Engineer: The target is nucleoid-associated protein J3U87_11015 from Acanthopleuribacteraceae.

Target sequence: MFDMNQIQQLMGQAQQAQQQMKERLAKMAIQGSAGGSAVQVVVNGNKEVTKITINPTAMEDPEYLADMILAALNSAYAEVDNQVKDSLSGMLGGIDMSQIANLFRQ

Starting minibinder: MRKWLRTKDYVLIAEWDEEDGLLVVRIYFIPISDPGKAELSEFRPSKIGPDAVEFEVRRIPLN

Predicted structure:
Amino acid sequence: MFDMNQIQQLMGQAQQAQQQMKERLAKMAIQGSAGGSAVQVVVNGNKEVTKITINPTAMEDPEYLADMILAALNSAYAEVDNQVKDSLSGMLGGIDMSQIANLFRQ
Amino acid sequence: MRKWLRTKDYVLIAEWDEEDGLLVVRIYFIPISDPGKAELSEFRPSKIGPDAVEFEVRRIPLN
């Protein structure tokens, strides 16, 4: 006999966990930079760019500025996956990540 | 002016333009596996200093 209250409670718990994950990722701050102080960016765990800082001297050459913006973003985005993995590991509370990786290999 | 970068998982497009004498930066993030979830972020100057211009973000729906 299935209890409809139990089913409804499980679905609500899954939605709450998804919302908590989204909020956790949104609070992450991953920095990237290029050209020394020319461009600095911040990206969150949801891969949203949240901040850009540009040195005015970089604004004098549009081609240089474009290259530095992309380089800074690429630097930040390359690190996001590593930091998201670390955040998920903490949230999953002791689940062996090799078990999860094996599921994706099949 | 527009430049782009493609990786295995996404495409980044960076555009900049000048509005009212100020730089505006637009960043498109396009997941390759789900292009319908593409996002646009628009950055406008919020604080102008001698060594740094800080930009604030406005996220723009693409649906």

Analyst: Every structure and outcome here is predicted by a model, with no binding measured.

Engineer: What does V57->I on the binder do?

Analyst: It is disfavored by the calculation. Valine in strand 5 rests against target T50, whereas isoleucine only grazes V49 and T50. The larger branched side chain may fit less well there.

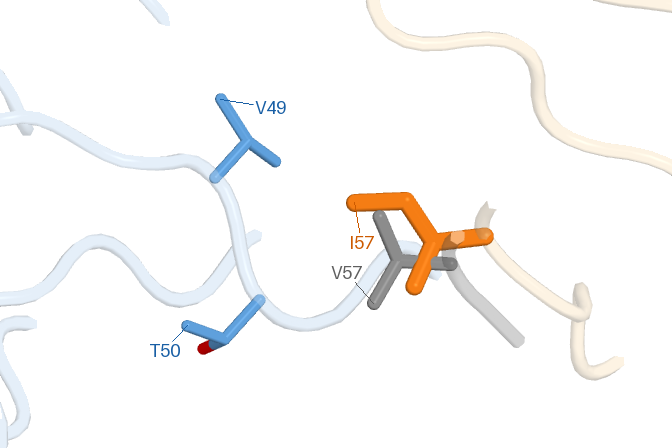
V57->I beside target V49 and T50, with the old side chain gray, the new one orange and target residues blue. Here and below, any dashes link polar atoms that lie close in one sampled model; some don't hold up in repeat predictions, and the text doesn't count them.

Engineer: And L5->R with L23->P?

Analyst: The pair is predicted to be neutral, so the starting design stays. Arginine loosens position 5's contact with target N74, and proline gives up target M59 and L65. Binder W16 picks up those last residues, which may compensate.

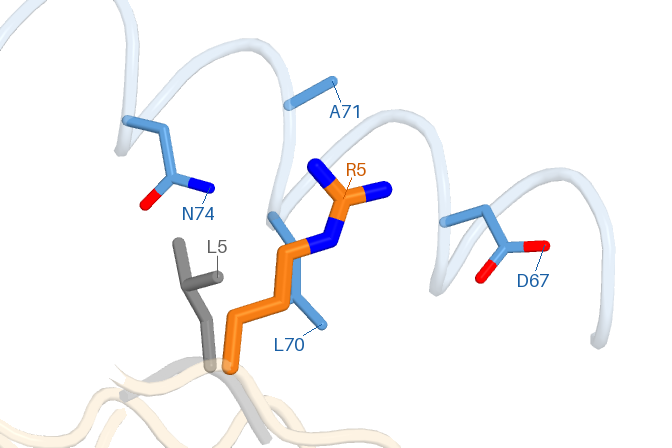
L5->R near target D67, L70, A71 and N74.

Engineer: How about A52->L with F55->N?

Analyst: That is expected to reduce affinity. Leucine gains contact with target T53. Asparagine hydrogen bonds to the target's I52 backbone but loses the ring's packing against I52, I54 and M59. Uncovering that hydrophobic patch is a plausible cost, though neither change is isolated.

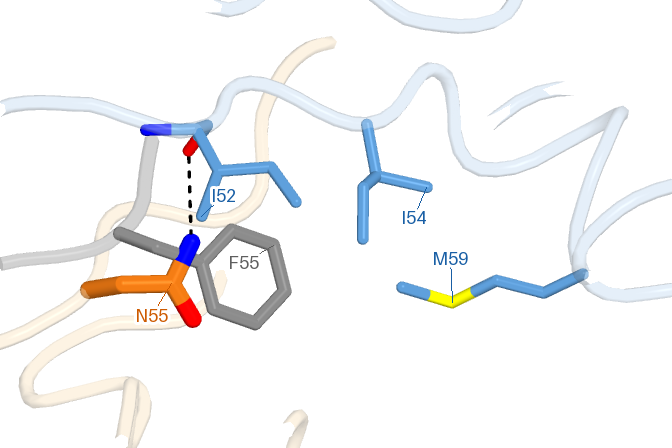
F55->N with target I52, I54 and M59.

Engineer: What happens with E39->K and R59->Q?

Analyst: The calculation favors them, and both enter the best design so far. Lysine removes a negative charge beside target E48 and lies against that residue. Glutamine gives up arginine's salt bridge to E48 but still touches it and hydrogen bonds to the target's V49 backbone. Relief of charge repulsion may outweigh the lost bridge.

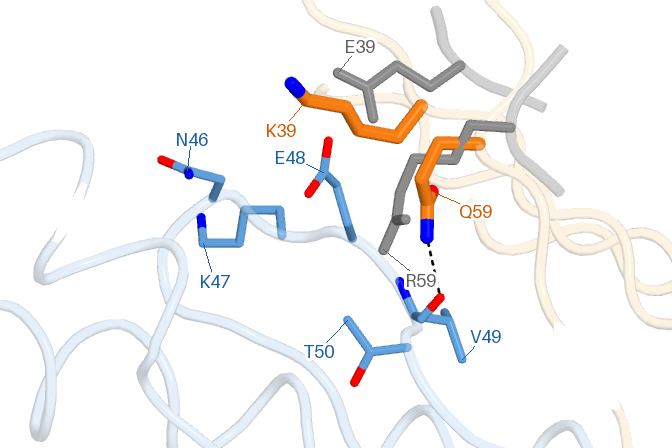
R59->Q and E39->K along target N46 through T50.

Engineer: Does D51->N matter?

Analyst: No change in affinity is expected, and it is not kept. Either loop residue makes a backbone hydrogen bond to target N55, a contact that needs no particular side chain.

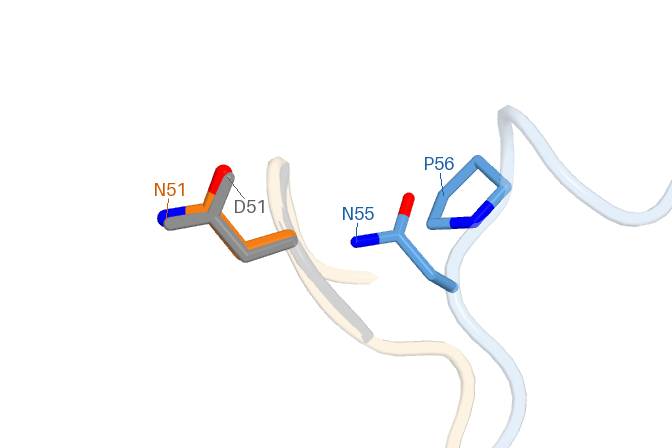
D51->N beside target N55 and P56.

Engineer: What about K3->F together with S41->V?

Analyst: They are predicted to be strongly deleterious. In the best design so far, lysine forms salt bridges with target E63 and D67, and serine hydrogen bonds to the target's V49 backbone. Neither new side chain offers that chemistry, but the variant cannot be placed reliably, so its contacts are unknown.

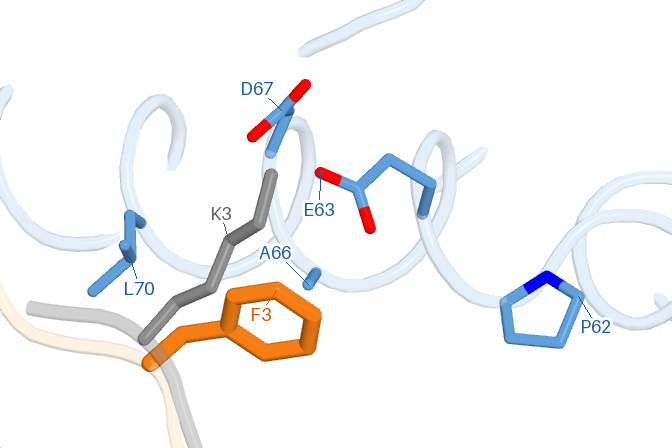
K3->F laid onto the earlier design's pose, near target E63, A66 and D67.

Engineer: And W4->M with K39->E?

Analyst: This step is disfavored. Position 4 only brushes target L70 either way, while glutamate puts a negative charge back beside target E48. That repulsion is the likelier cause.

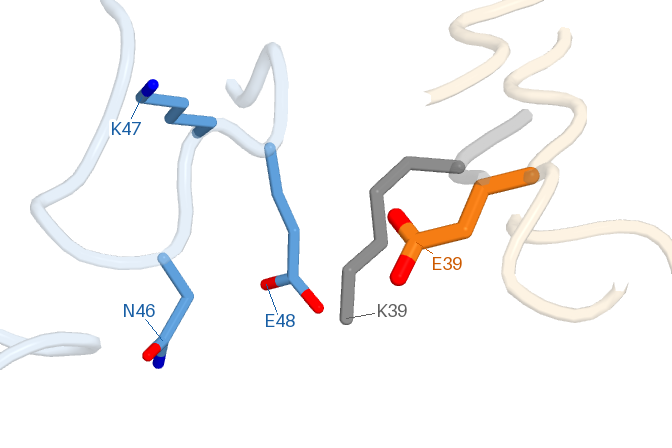
K39->E near target N46, K47 and E48.

Engineer: How do I27->T and V57->R fare?

Analyst: Their predicted effect is neutral, and neither is carried forward. Threonine preserves contact with target V49 and L73. Arginine stays against target T50 and adds a salt bridge to E48, but binder Q59 loses its hold on target E48 and V49. The gain and loss may cancel.

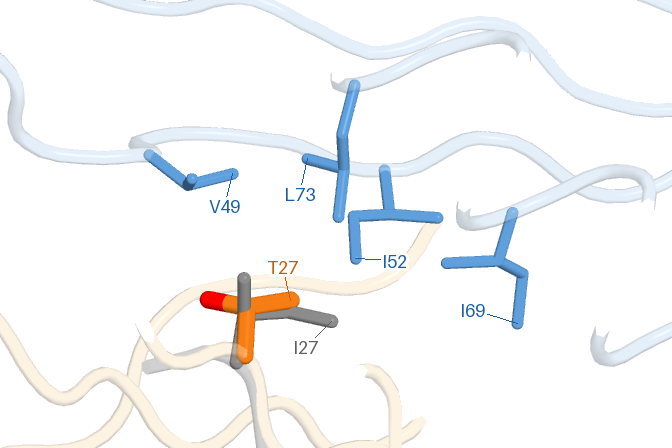
I27->T among target V49, I52, I69 and L73.

Engineer: What comes of L12->H with E54->D?

Analyst: Affinity is expected to fall sharply. Leucine sits against L73, N74 and Y77 on the target's helix, and histidine retains only Y77. Aspartate gains a hydrogen bond to target T53, where glutamate merely skimmed I52. A polar ring probably suits the helix surface poorly, although the changes cannot be separated.

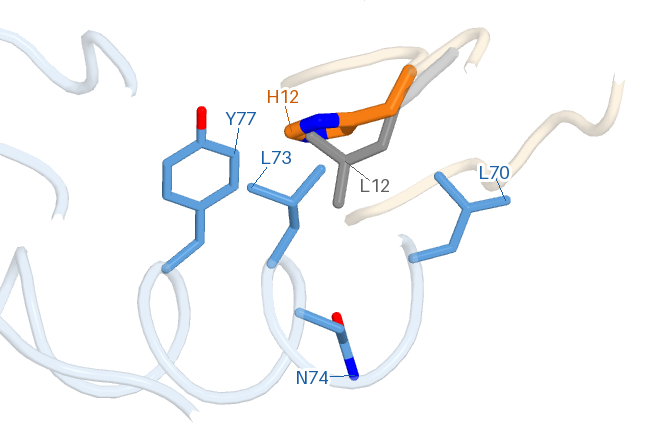
L12->H facing target L70, L73, N74 and Y77.

Engineer: And I27->E alone?

Analyst: It is predicted to be deleterious. Glutamate still touches target L73 and hydrogen bonds to Y77, but it loses target V49, as does binder S41. Since threonine appears tolerated here, the trouble may be a charge in largely hydrophobic surroundings.

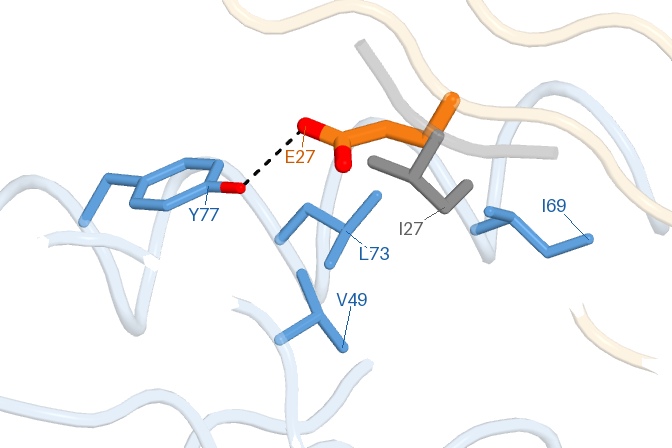
I27->E among target V49, I69, L73 and Y77.

Engineer: What about K39->Y and F55->L?

Analyst: The calculation disfavors the pair. Tyrosine stays against target E48 and adds hydrogen bonds to the K47 and E48 backbone. Leucine regains a backbone hydrogen bond with target I52 but lacks phenylalanine's reach to I54 and M59. As with asparagine at 55, lost packing may be responsible.

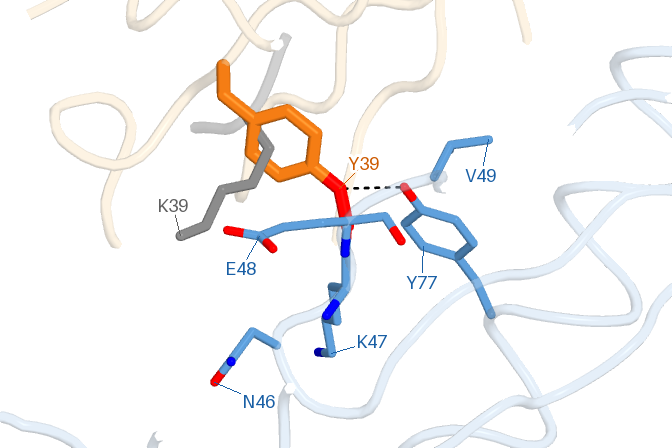
K39->Y near target K47, E48 and Y77.

Engineer: How does L5->I with K39->N compare?

Analyst: It is predicted to be neutral, leaving the best design so far in place. Isoleucine covers target L70 and N74 as leucine does. Asparagine keeps contact with target E48 and hydrogen bonds to the K47 backbone, suggesting that position 39 need not be positive.

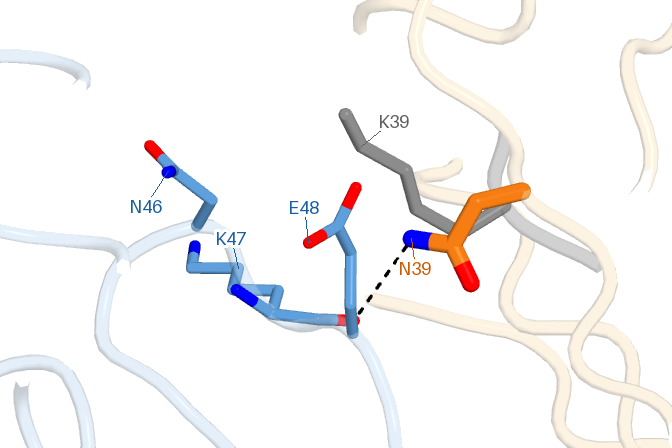
K39->N beside target N46, K47 and E48.

Engineer: And Y10->R with F43->L?

Analyst: Together they are expected to reduce affinity. Arginine stays on target Y77 and trades tyrosine's hydrogen bond to N74 for a salt bridge to D81. Leucine touches only target I52, whereas phenylalanine spans V49 through I52. Either change could carry the cost.

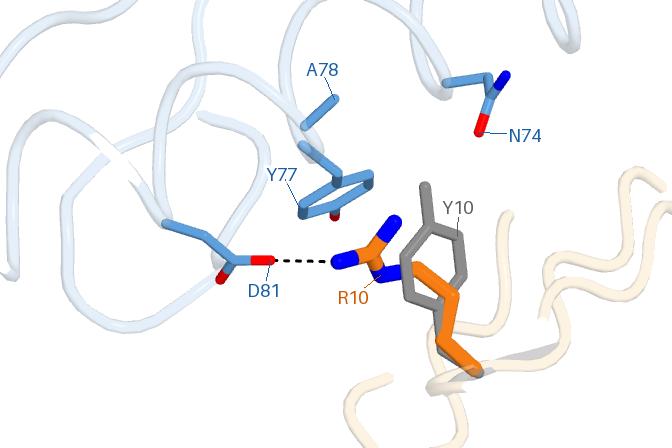
Y10->R near target N74, Y77, A78 and D81.

Engineer: What do F43->A and E56->S do?

Analyst: They are predicted to be beneficial, and both join the best design so far. Alanine hardly reaches target I52, and position 56 has no stable target contact before or after, so their own contacts don't explain it. Elsewhere, binder V25 meets target I69, binder K39 forms a salt bridge with target E48, and binder F55 regains its backbone hydrogen bond with target I52. Removing the ring may let the sheet settle differently.

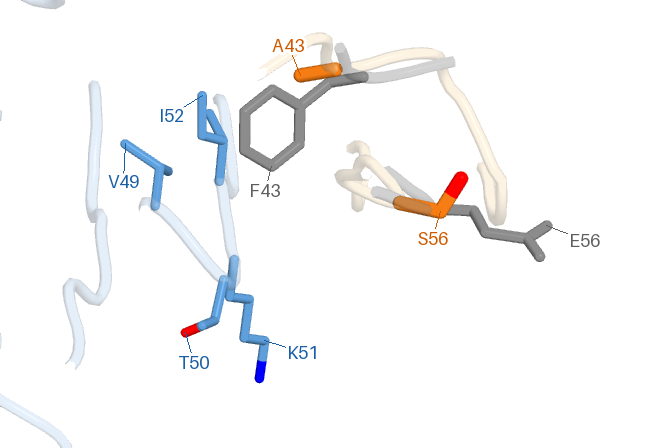
F43->A and E56->S with target V49 through I52.

Engineer: What is the effect of Q59->D?

Analyst: It is disfavored by the calculation. Aspartate loses glutamine's hydrogen bond to the target's V49 backbone and sets a negative charge against E48. Both shorter reach and repulsion probably contribute.

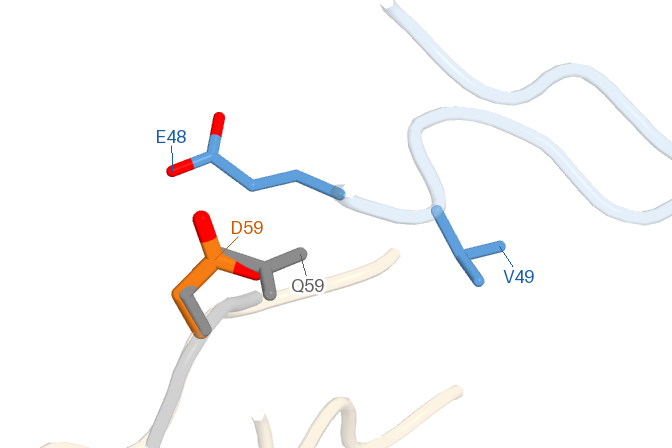
Q59->D beside target E48 and V49.

Engineer: And W16->L?

Analyst: That change is expected to enhance affinity and is kept. Tryptophan rests on target A66, while leucine contacts both L65 and A66. The smaller side chain may fit this end of the helix more closely.

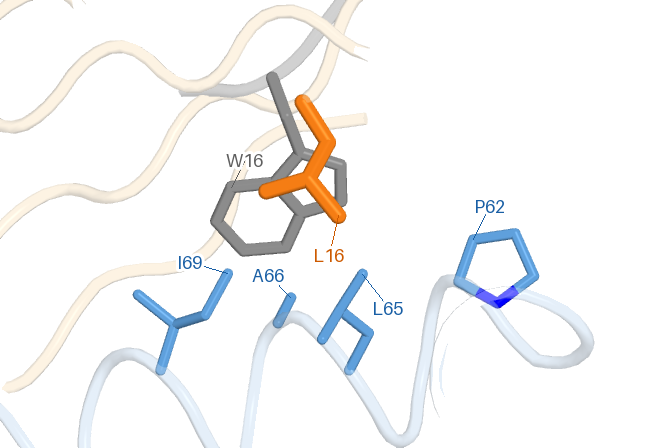
W16->L near target P62, L65, A66 and I69.

Engineer: Which design is best overall?

Analyst: The one carrying W16->L, E39->K, F43->A, E56->S and R59->Q. The calculation strongly favors it over the start, and its interface is predicted with confidence.

Final sequence: MRKWLRTKDYVLIAELDEEDGLLVVRIYFIPISDPGKAKLSEARPSKIGPDAVEFSVRQIPLN

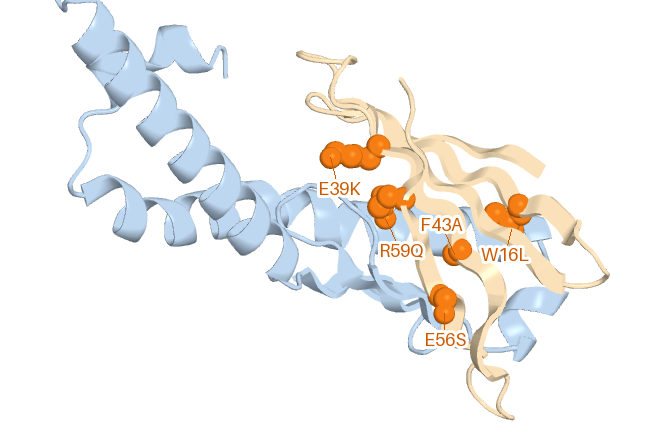
The final complex, with the target pale blue, the binder pale orange and side chains that differ from the start as orange spheres.

Engineer: What does this target want from a binder?

Analyst: The predictions favor hydrophobic side chains against the target's helix from L65 to Y77, supplied by binder L5, L12, L16, V25 and I27. At the edges, binder Y10 hydrogen bonds to target N74, and binder K3 pairs with the acidic target E63 and D67. Binder V53 and F55 pair backbone to backbone with target I54 and I52, with the phenylalanine ring covering both. Near target E48, the predictions prefer a positive or neutral polar residue at binder position 39, with binder S41 and Q59 hydrogen bonding to the target's V49 backbone.

They argue against acidic residues at binder positions 27, 39 and 59. On the less certain evidence of paired changes, they also discourage giving up binder K3, L12 or F55. Bulk is not always rewarded, since the favored design has leucine at 16 and alanine at 43 in place of large aromatic rings.